# A nanobody at the surface of the YhcG nuclease domain

The starting design is a nanobody that meets its target, a YhcG PDDEXK nuclease domain-containing protein, with all three complementarity-determining loops (CDRs).

Target sequence: MQSKKSIGQQAVAQLTQIPWGHNITIISKCRNPDEAFFYIQKTIQNNWSRSVLTHHIESNLFKREGKAITNFKATLPKPQSDLANETLKDPYNFDFLTLTEKHNEKELENALVNHVTKFLLELGAGFSYIGQQYKLEVSGDEFFIDLLFYHVQLHCYVVVELKSVKFKPEFAGKLNFYVSAVDGTLKSEQDNATIGILICKSKNDTVVEYSLKDVHKPIGVSEYIITKNLPDEFKSCLPSIEEIETELNGGEEWQQ

Starting nanobody: QVQLVESGGGLVQPGRSLRLSCAASGYDISHRVMAWYRQAPGKQRELVASIGIVGRTDYADSVKGRFTISRDNGKNTVYLQMNSLKPEDTAVYYCNVKGTSYWGQGTQVTVSS

Modelled complex:
Amino acid sequence: MQSKKSIGQQAVAQLTQIPWGHNITIISKCRNPDEAFFYIQKTIQNNWSRSVLTHHIESNLFKREGKAITNFKATLPKPQSDLANETLKDPYNFDFLTLTEKHNEKELENALVNHVTKFLLELGAGFSYIGQQYKLEVSGDEFFIDLLFYHVQLHCYVVVELKSVKFKPEFAGKLNFYVSAVDGTLKSEQDNATIGILICKSKNDTVVEYSLKDVHKPIGVSEYIITKNLPDEFKSCLPSIEEIETELNGGEEWQQ
Amino acid sequence: QVQLVESGGGLVQPGRSLRLSCAASGYDISHRVMAWYRQAPGKQRELVASIGIVGRTDYADSVKGRFTISRDNGKNTVYLQMNSLKPEDTAVYYCNVKGTSYWGQGTQVTVSS
Repeated sequence: MQSKKSIGQQAVAQLTQIPWGHNITIISKCRNPDEAFFYIQKTIQNNWSRSVLTHHIESNLFKREGKAITNFKATLPKPQSDLANETLKDPYNFDFLTLTEKHNEKELENALVNHVTKFLLELGAGFSYIGQQYKLEVSGDEFFIDLLFYHVQLHCYVVVELKSVKFKPEFAGKLNFYVSAVDGTLKSEQDNATIGILICKSKNDTVVEYSLKDVHKPIGVSEYIITKNLPDEFKSCLPSIEEIETELNGGEEWQQ
Repeated sequence: QVQLVESGGGLVQPGRSLRLSCAASGYDISHRVMAWYRQAPGKQRELVASIGIVGRTDYADSVKGRFTISRDNGKNTVYLQMNSLKPEDTAVYYCNVKGTSYWGQGTQVTVSS
């Protein structure tokens, strides 16, 4: 968490470090000095274009960054725990997708992969996409991770599980197993502990907190939002769920 | 159909070198952790070296400084350069897509005078 220093001193020193068009965008769109300072710092750190900066301001990154419910303080050493918390958002903004309000988990997962560049932008700097439905075998049993990433600044694998429904405590247990499996199979000695991110359609924060208390692997839980849903009448132009499931039903029985 | 085919094994004298290759077909290894294992007679299969998706490598202590794992994703192939070979390196060497049951059939390496 950044200290609340004198904004005037920090803002003046940093205004000269970003293009004037960016400064105009920040001044015109931000509601207070803390928000303006946040976006100036992010622009410098990430070398954002003006269009990327505008996207983050309009999607209210300032209020979303570092807001996931996690057990990282209990499961990761410092400073890794603080860095991991800062990496996660709550909610994640998936407005770049073209989904109906009633989309299912497979539709969400496929849409994110079909727009992987925009998904990576929303996940934030440092995420490198590895794969979808990433196969792991543990003692003869096959498991498929929804989405697998490597985070180059955290120096760890990141397991992302998607739920197109409200958070349930059992989701944390499944994700804890996948994090353990990645640590046991893919992780090198040079990597930091694997982190799990569970992204649900909605959640009760207290239920999440209780669910994470006894979870031993590093897990964070966030919601996603889509405020620009595809109208339901266009759904008939998409491949049927059965067609997608038929083509994907090559190996993972736990999804069925 | 996924196939991993190892090659480059053989009989060599102590102190010499071999380069093993593992060519994958039917499976893109670019986004997988790849590993070499070995199994000597009467012993359990052990990890020799692994190469991660971002290029991080790990080595068993017994081979550090002598063996080098590398990959060429354009050829869908992983390599094990084995230098300064010792009799205790004698084993069947297997290529594996780590975290899966995809294994090669193995290539024999024998180090003896």

The structures and rankings described here come from prediction, and none is measured. Numbering is sequential along each chain and follows no antibody scheme. Residues named from 129 upward are the target's, and the rest are the binder's.

CDR1 lies against the target strands carrying Ile130 and Tyr134, with Val33 resting on Leu186. CDR2 reaches from Ile130 and Tyr150 to the polar loop of Ser188 to Asp191, while CDR3 meets Lys135, Glu137 and Thr185. Each round makes substitutions in the parent, the best design so far, and is judged against it.

## CDR1 and CDR2 around Ile130 and Leu186

Round 1 makes V33T in CDR1 and ranks worse. The parent's valine rests against target Leu186, whereas the variant cannot be placed reliably. Threonine is similar in shape but exchanges a methyl for a hydroxyl, which may be poorly satisfied beside a leucine. Valine stays.

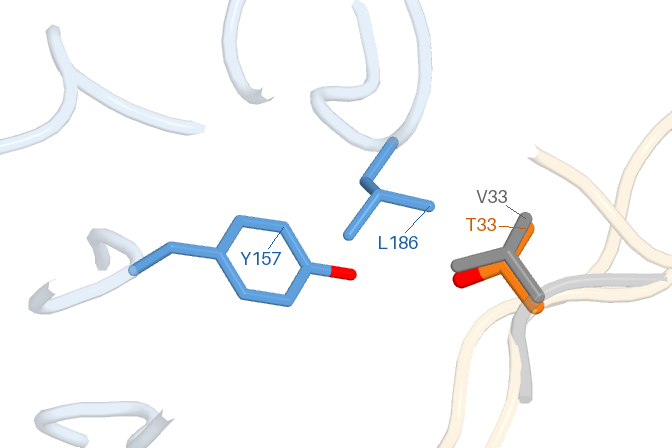
V33T laid onto the parent's pose, with the old side chain gray, the new one orange, and target Tyr157 and Leu186 blue. The close-ups each come from a single predicted structure, whose polar contacts are dashed; some don't hold up in repeat predictions, and the text doesn't count them.

In round 2, H31Q/T57N comes out ahead in the prediction and becomes the parent. In CDR1, Gln31 keeps histidine's packing against target Ile130 and its main-chain hydrogen bond to Tyr134, but gives up the bond to the Ile130 backbone. In CDR2, Asn57 holds Gln190 through its main chain just as threonine does, while neighboring Arg56 loses its hydrogen bond to Gln190. These contacts do not explain the gain, and the round does not separate the substitutions.

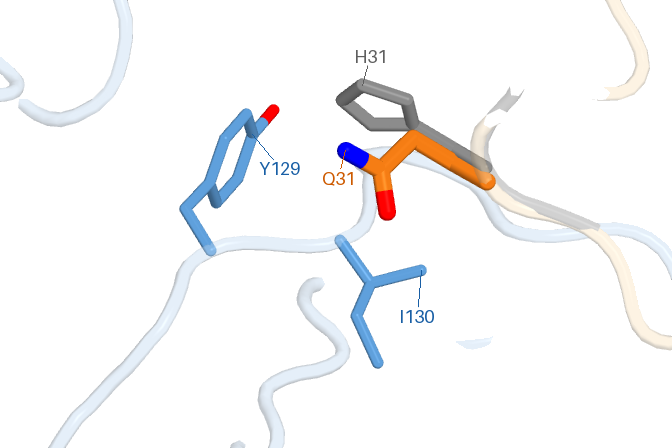
H31Q beside target Tyr129 and Ile130.

Round 3, V33R/I53Q, ranks worse and is set aside. Arg33 stretches along target Leu186, Lys187 and Ser188 and bonds to the Leu186 backbone. In CDR2, however, Ile53's packing against Ile130 and Tyr157 gives way to a glutamine that only grazes Ile130 and Tyr134. Gln31 also leaves Ile130, and Arg56 loses its hydrogen bond to His155 and salt bridge to Asp191. Lost hydrophobic packing may outweigh the arginine's new contacts, though either substitution could be responsible.

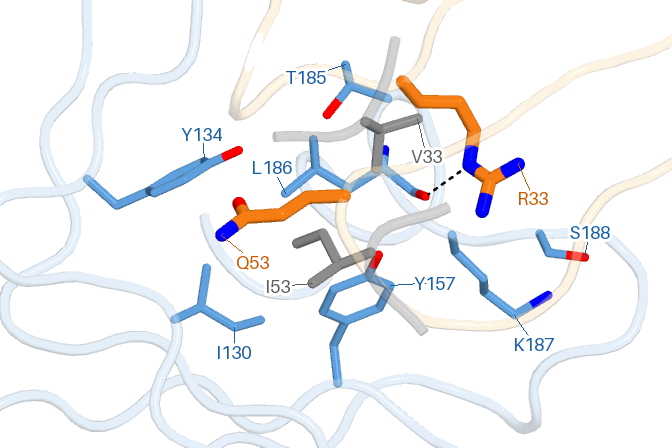
V33R/I53Q among target Ile130, Tyr134, Tyr157 and Thr185 to Ser188.

## The polar loop and the strand around Tyr134

With D58E in CDR2, round 4 falls far behind. The parent's Asp58 fits against target Ser188 and Glu189, hydrogen-bonding to the serine and to the glutamate's backbone despite the nearby like charge. The variant has no dependable pose. An extra methylene plausibly spoils that geometry while preserving the repulsion.

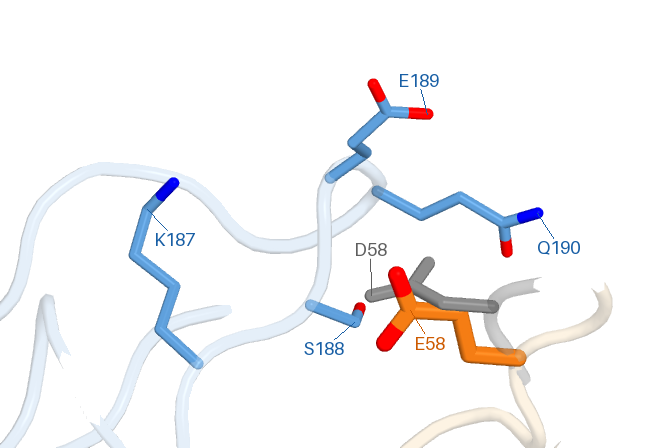
D58E beside the target loop from Lys187 to Gln190.

Round 5 combines N57A/G99H and ranks far worse. In the parent, both positions bond through their main chains, Asn57 to target Gln190 and CDR3's Gly99 to the Glu137 backbone. Histidine might obstruct the close approach that glycine allows, but the variant's placement is uncertain and the blame cannot be divided.

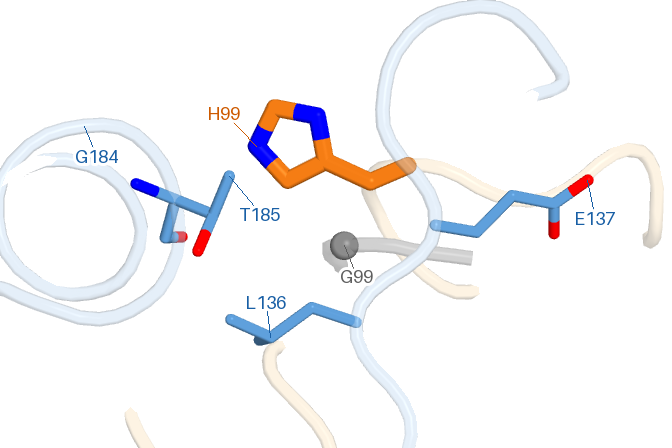
G99H near target Leu136, Glu137, Gly184 and Thr185.

R32G, in round 6, also comes out far behind. Arg32 of CDR1 lies against target Tyr134 and hydrogen-bonds to it and to the Lys135 backbone. Glycine removes that side chain and may loosen the loop, either of which could explain why no convincing complex emerges.

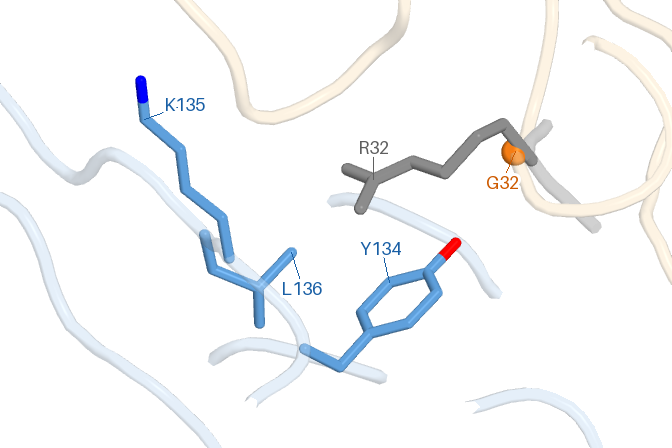
R32G laid onto the parent's pose, with target Tyr134, Lys135 and Leu136.

Round 7 tries Q31H/N57A, which ranks far worse. The parent's Gln31 contacts target Ile130 and Tyr134, and its Asn57 contacts Gln190, but the variant is too uncertainly placed for comparison. Since the starting design accommodates His31, suspicion falls on the alanine.

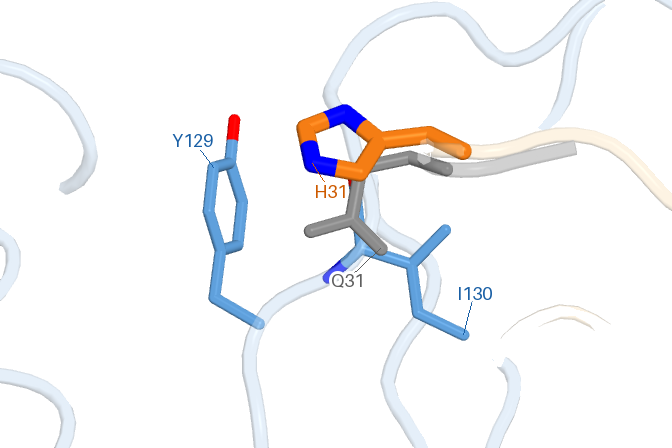
Q31H beside target Tyr129 and Ile130.

Round 8 makes N57A alone and lands far behind the parent, again without a reliable pose. This substitution is therefore enough to account for rounds 5 and 7, which say little about His99 or His31. Alanine could in principle keep the main-chain bond to target Gln190, so the contacts leave the loss unexplained. Perhaps a polar side chain such as asparagine or threonine helps CDR2 hold its shape.

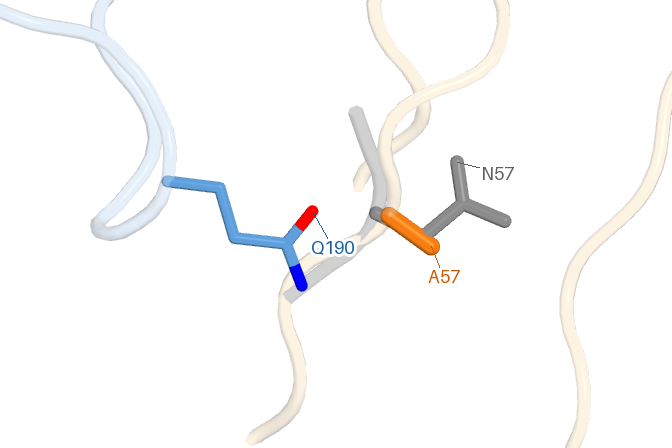
N57A next to target Gln190.

In round 9, D58S/G99F ranks far worse. The parent's hydrogen bonds from Asp58 to target Ser188 and Glu189, and from Gly99 to Glu137, cannot be traced in the poorly defined complex. Serine removes a repulsive charge but may be too short to replace aspartate, and phenylalanine may crowd the main-chain pairing. Neither effect is isolated.

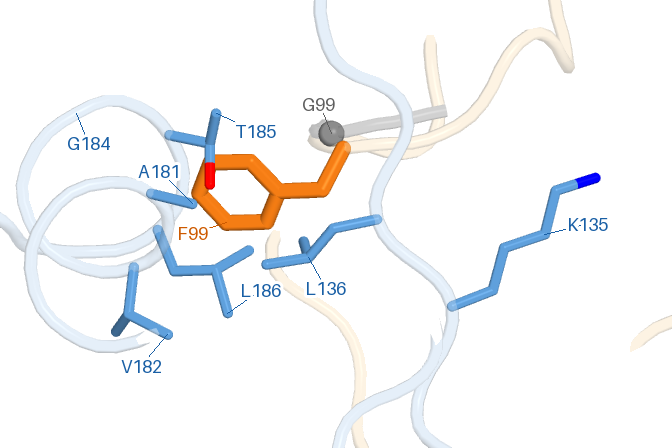
G99F laid onto the parent's pose, among target Lys135, Leu136, Ala181, Val182 and Gly184 to Leu186.

Round 10, N57D, comes out behind, so the design from round 2 remains the parent. Asp57 keeps the main-chain bond to target Gln190, but Ile53 parts from Tyr157 and Asp58 loses its bond to Ser188. Because aspartate closely matches asparagine in shape, the likely cost is added negative charge beside Asp58 and an already acidic target loop.

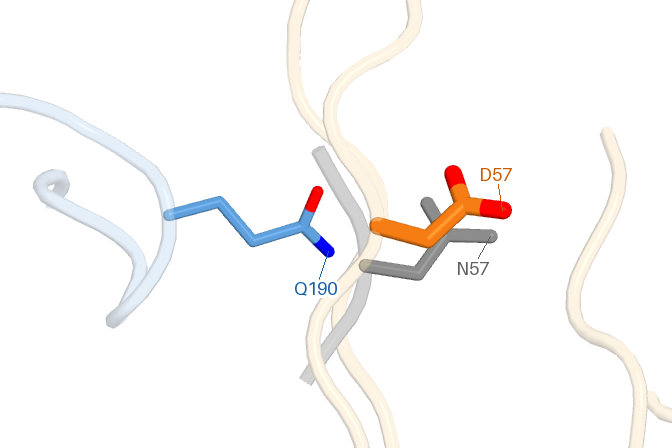
N57D next to target Gln190.

## The helix end and the loop beyond it

Round 11 makes V33A, ranks far better and supplies the new parent. Ala33 still touches target Leu186, and its backbone now hydrogen-bonds to that of Thr185 as the nanobody shifts. Gln31 trades its Ile130 contact and main-chain bond to Tyr134 for packing against Tyr134. Arg32 stops leaning on that tyrosine and engages Glu137, with a salt bridge and a bond to its backbone.

A smaller side chain probably lets CDR1 settle closer to the end of the helix. This reading fits the earlier results, since neither threonine nor arginine frees that room.

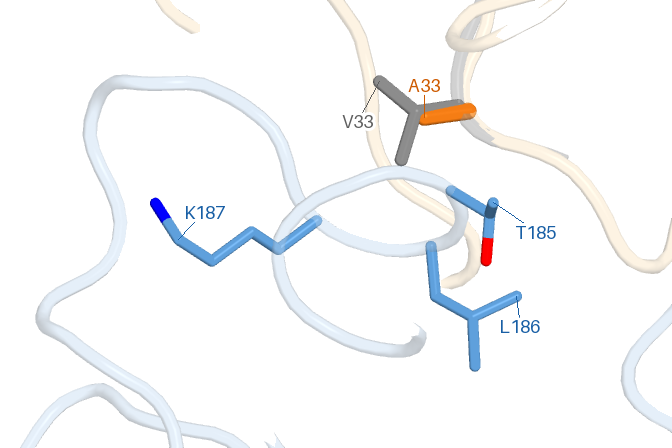
V33A with the old binder laid onto the new pose, beside target Thr185, Leu186 and Lys187.

D58Y comes out ahead in round 12 and is carried forward. In the shifted pose, Asp58 lies against target Glu189 and Gln190 without its earlier hydrogen bonds. Tyrosine covers the same residues, while framework Leu47 gains contact with Glu189 and CDR2's Ser50 bonds to the Glu189 backbone. A broad, neutral ring probably suits this spot by offering surface without the repulsion of aspartate or glutamate.

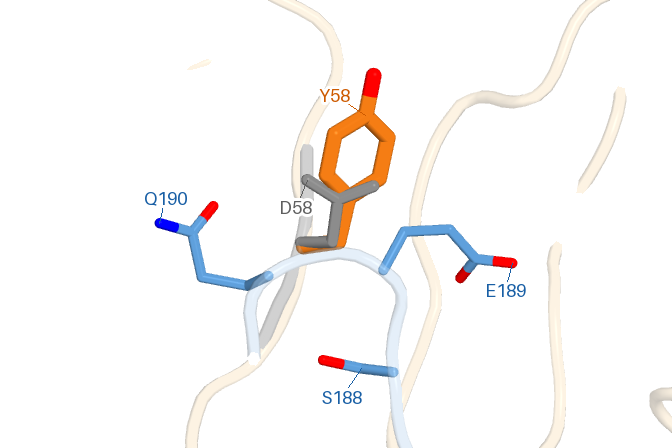
D58Y against target Ser188, Glu189 and Gln190.

Round 13 pairs N57G/Y58F and ranks far worse. Local contacts hardly change: position 57 only brushes target Ser188 and Gln190 before and after, and Phe58 covers Glu189 and Gln190 as tyrosine does. Arg56, however, exchanges its hydrogen bonds with Gln190 and Asp191 for bonds to Tyr150 and His155. Glycine may make CDR2 too flexible, although the missing tyrosine hydroxyl could also matter. The parent stays.

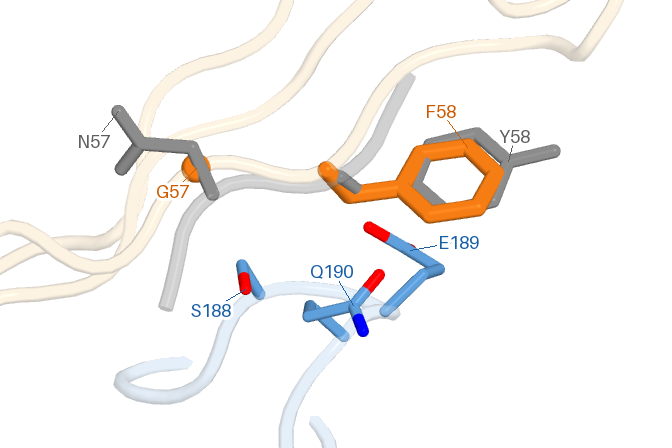
N57G/Y58F beside target Ser188, Glu189 and Gln190.

## CDR3 and CDR1 around Gly184 and Thr185

In round 14, K98M falls far behind and is dropped. The parent's Lys98, in CDR3, lies against target Gly184, bonds to the backbones of Asp183 and Lys187, and forms a salt bridge with Glu189. Methionine has a similar reach but no ammonium group, and it yields no trustworthy pose. Those polar interactions appear to be worth more than relief from the like charge of nearby Lys187.

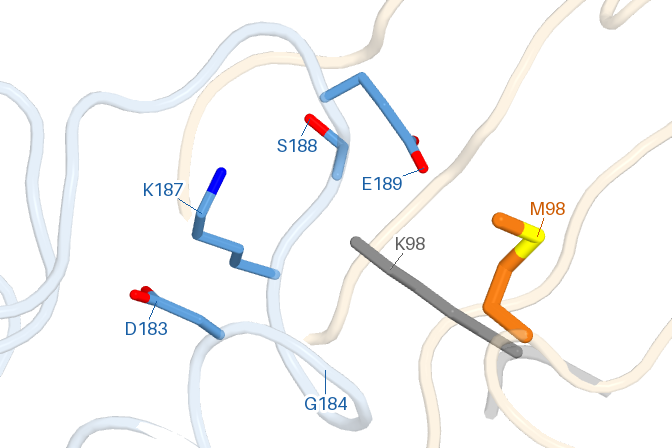
K98M laid onto the parent's pose, with target Asp183, Gly184 and Lys187 to Glu189.

Round 15, R32Q/A33V, ranks far worse and leaves the parent unchanged. Glutamine cannot reproduce Arg32's salt bridge to target Glu137, and valine restores the bulk that seems to hinder backbone pairing with Thr185. The variant's position is unresolved. Round 11 already favors alanine over valine, so the glutamine's own cost is unknown.

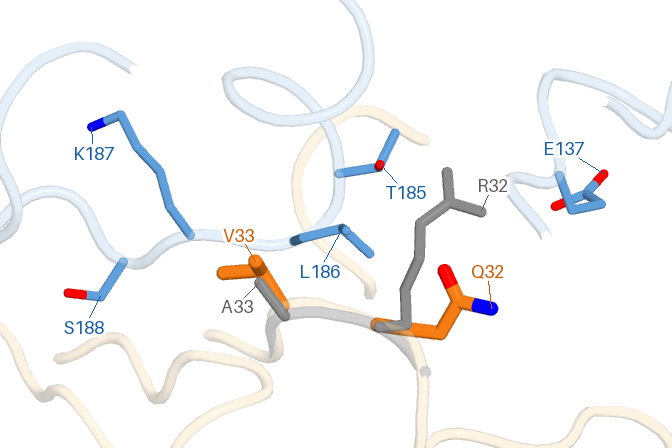
R32Q/A33V laid onto the parent's pose, with target Glu137 and Thr185 to Ser188.

## The whole interface

The best design is that of round 12. It carries H31Q/V33A/T57N/D58Y, ranks far better than the start and has a confidently predicted interface.

Final nanobody: QVQLVESGGGLVQPGRSLRLSCAASGYDISQRAMAWYRQAPGKQRELVASIGIVGRNYYADSVKGRFTISRDNGKNTVYLQMNSLKPEDTAVYYCNVKGTSYWGQGTQVTVSS

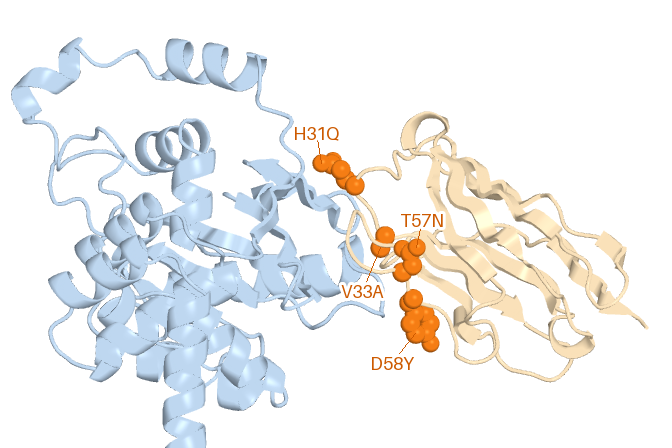
The final complex, with the target pale blue, the binder pale orange and the side chains that differ from the start as orange spheres.

The predictions favor a close approach to the target's helix end, with a small alanine at binder position 33 touching Leu186 and pairing its backbone with Thr185. They also favor positive side chains nearby, Arg32 for target Glu137 and Lys98 for Glu189 and the neighboring backbone.

In CDR2, the modelled interface relies on nonpolar Ile53 and Val54 against the patch formed by target Ile130, Tyr134, Tyr150 and Tyr157, although neither is tested alone. Along the polar loop, it uses Arg56 for a salt bridge to Asp191, a neutral polar asparagine at 57, and a tyrosine at 58 over Glu189 and Gln190.

The predictions disfavor threonine or valine in place of Ala33, glycine at 32, methionine at 98, alanine at 57, and acidic side chains at 57 or 58. Arg33, Gln53, Gly57 and bulky residues at 99 appear only in paired substitutions that rank worse, so the case against them is weaker.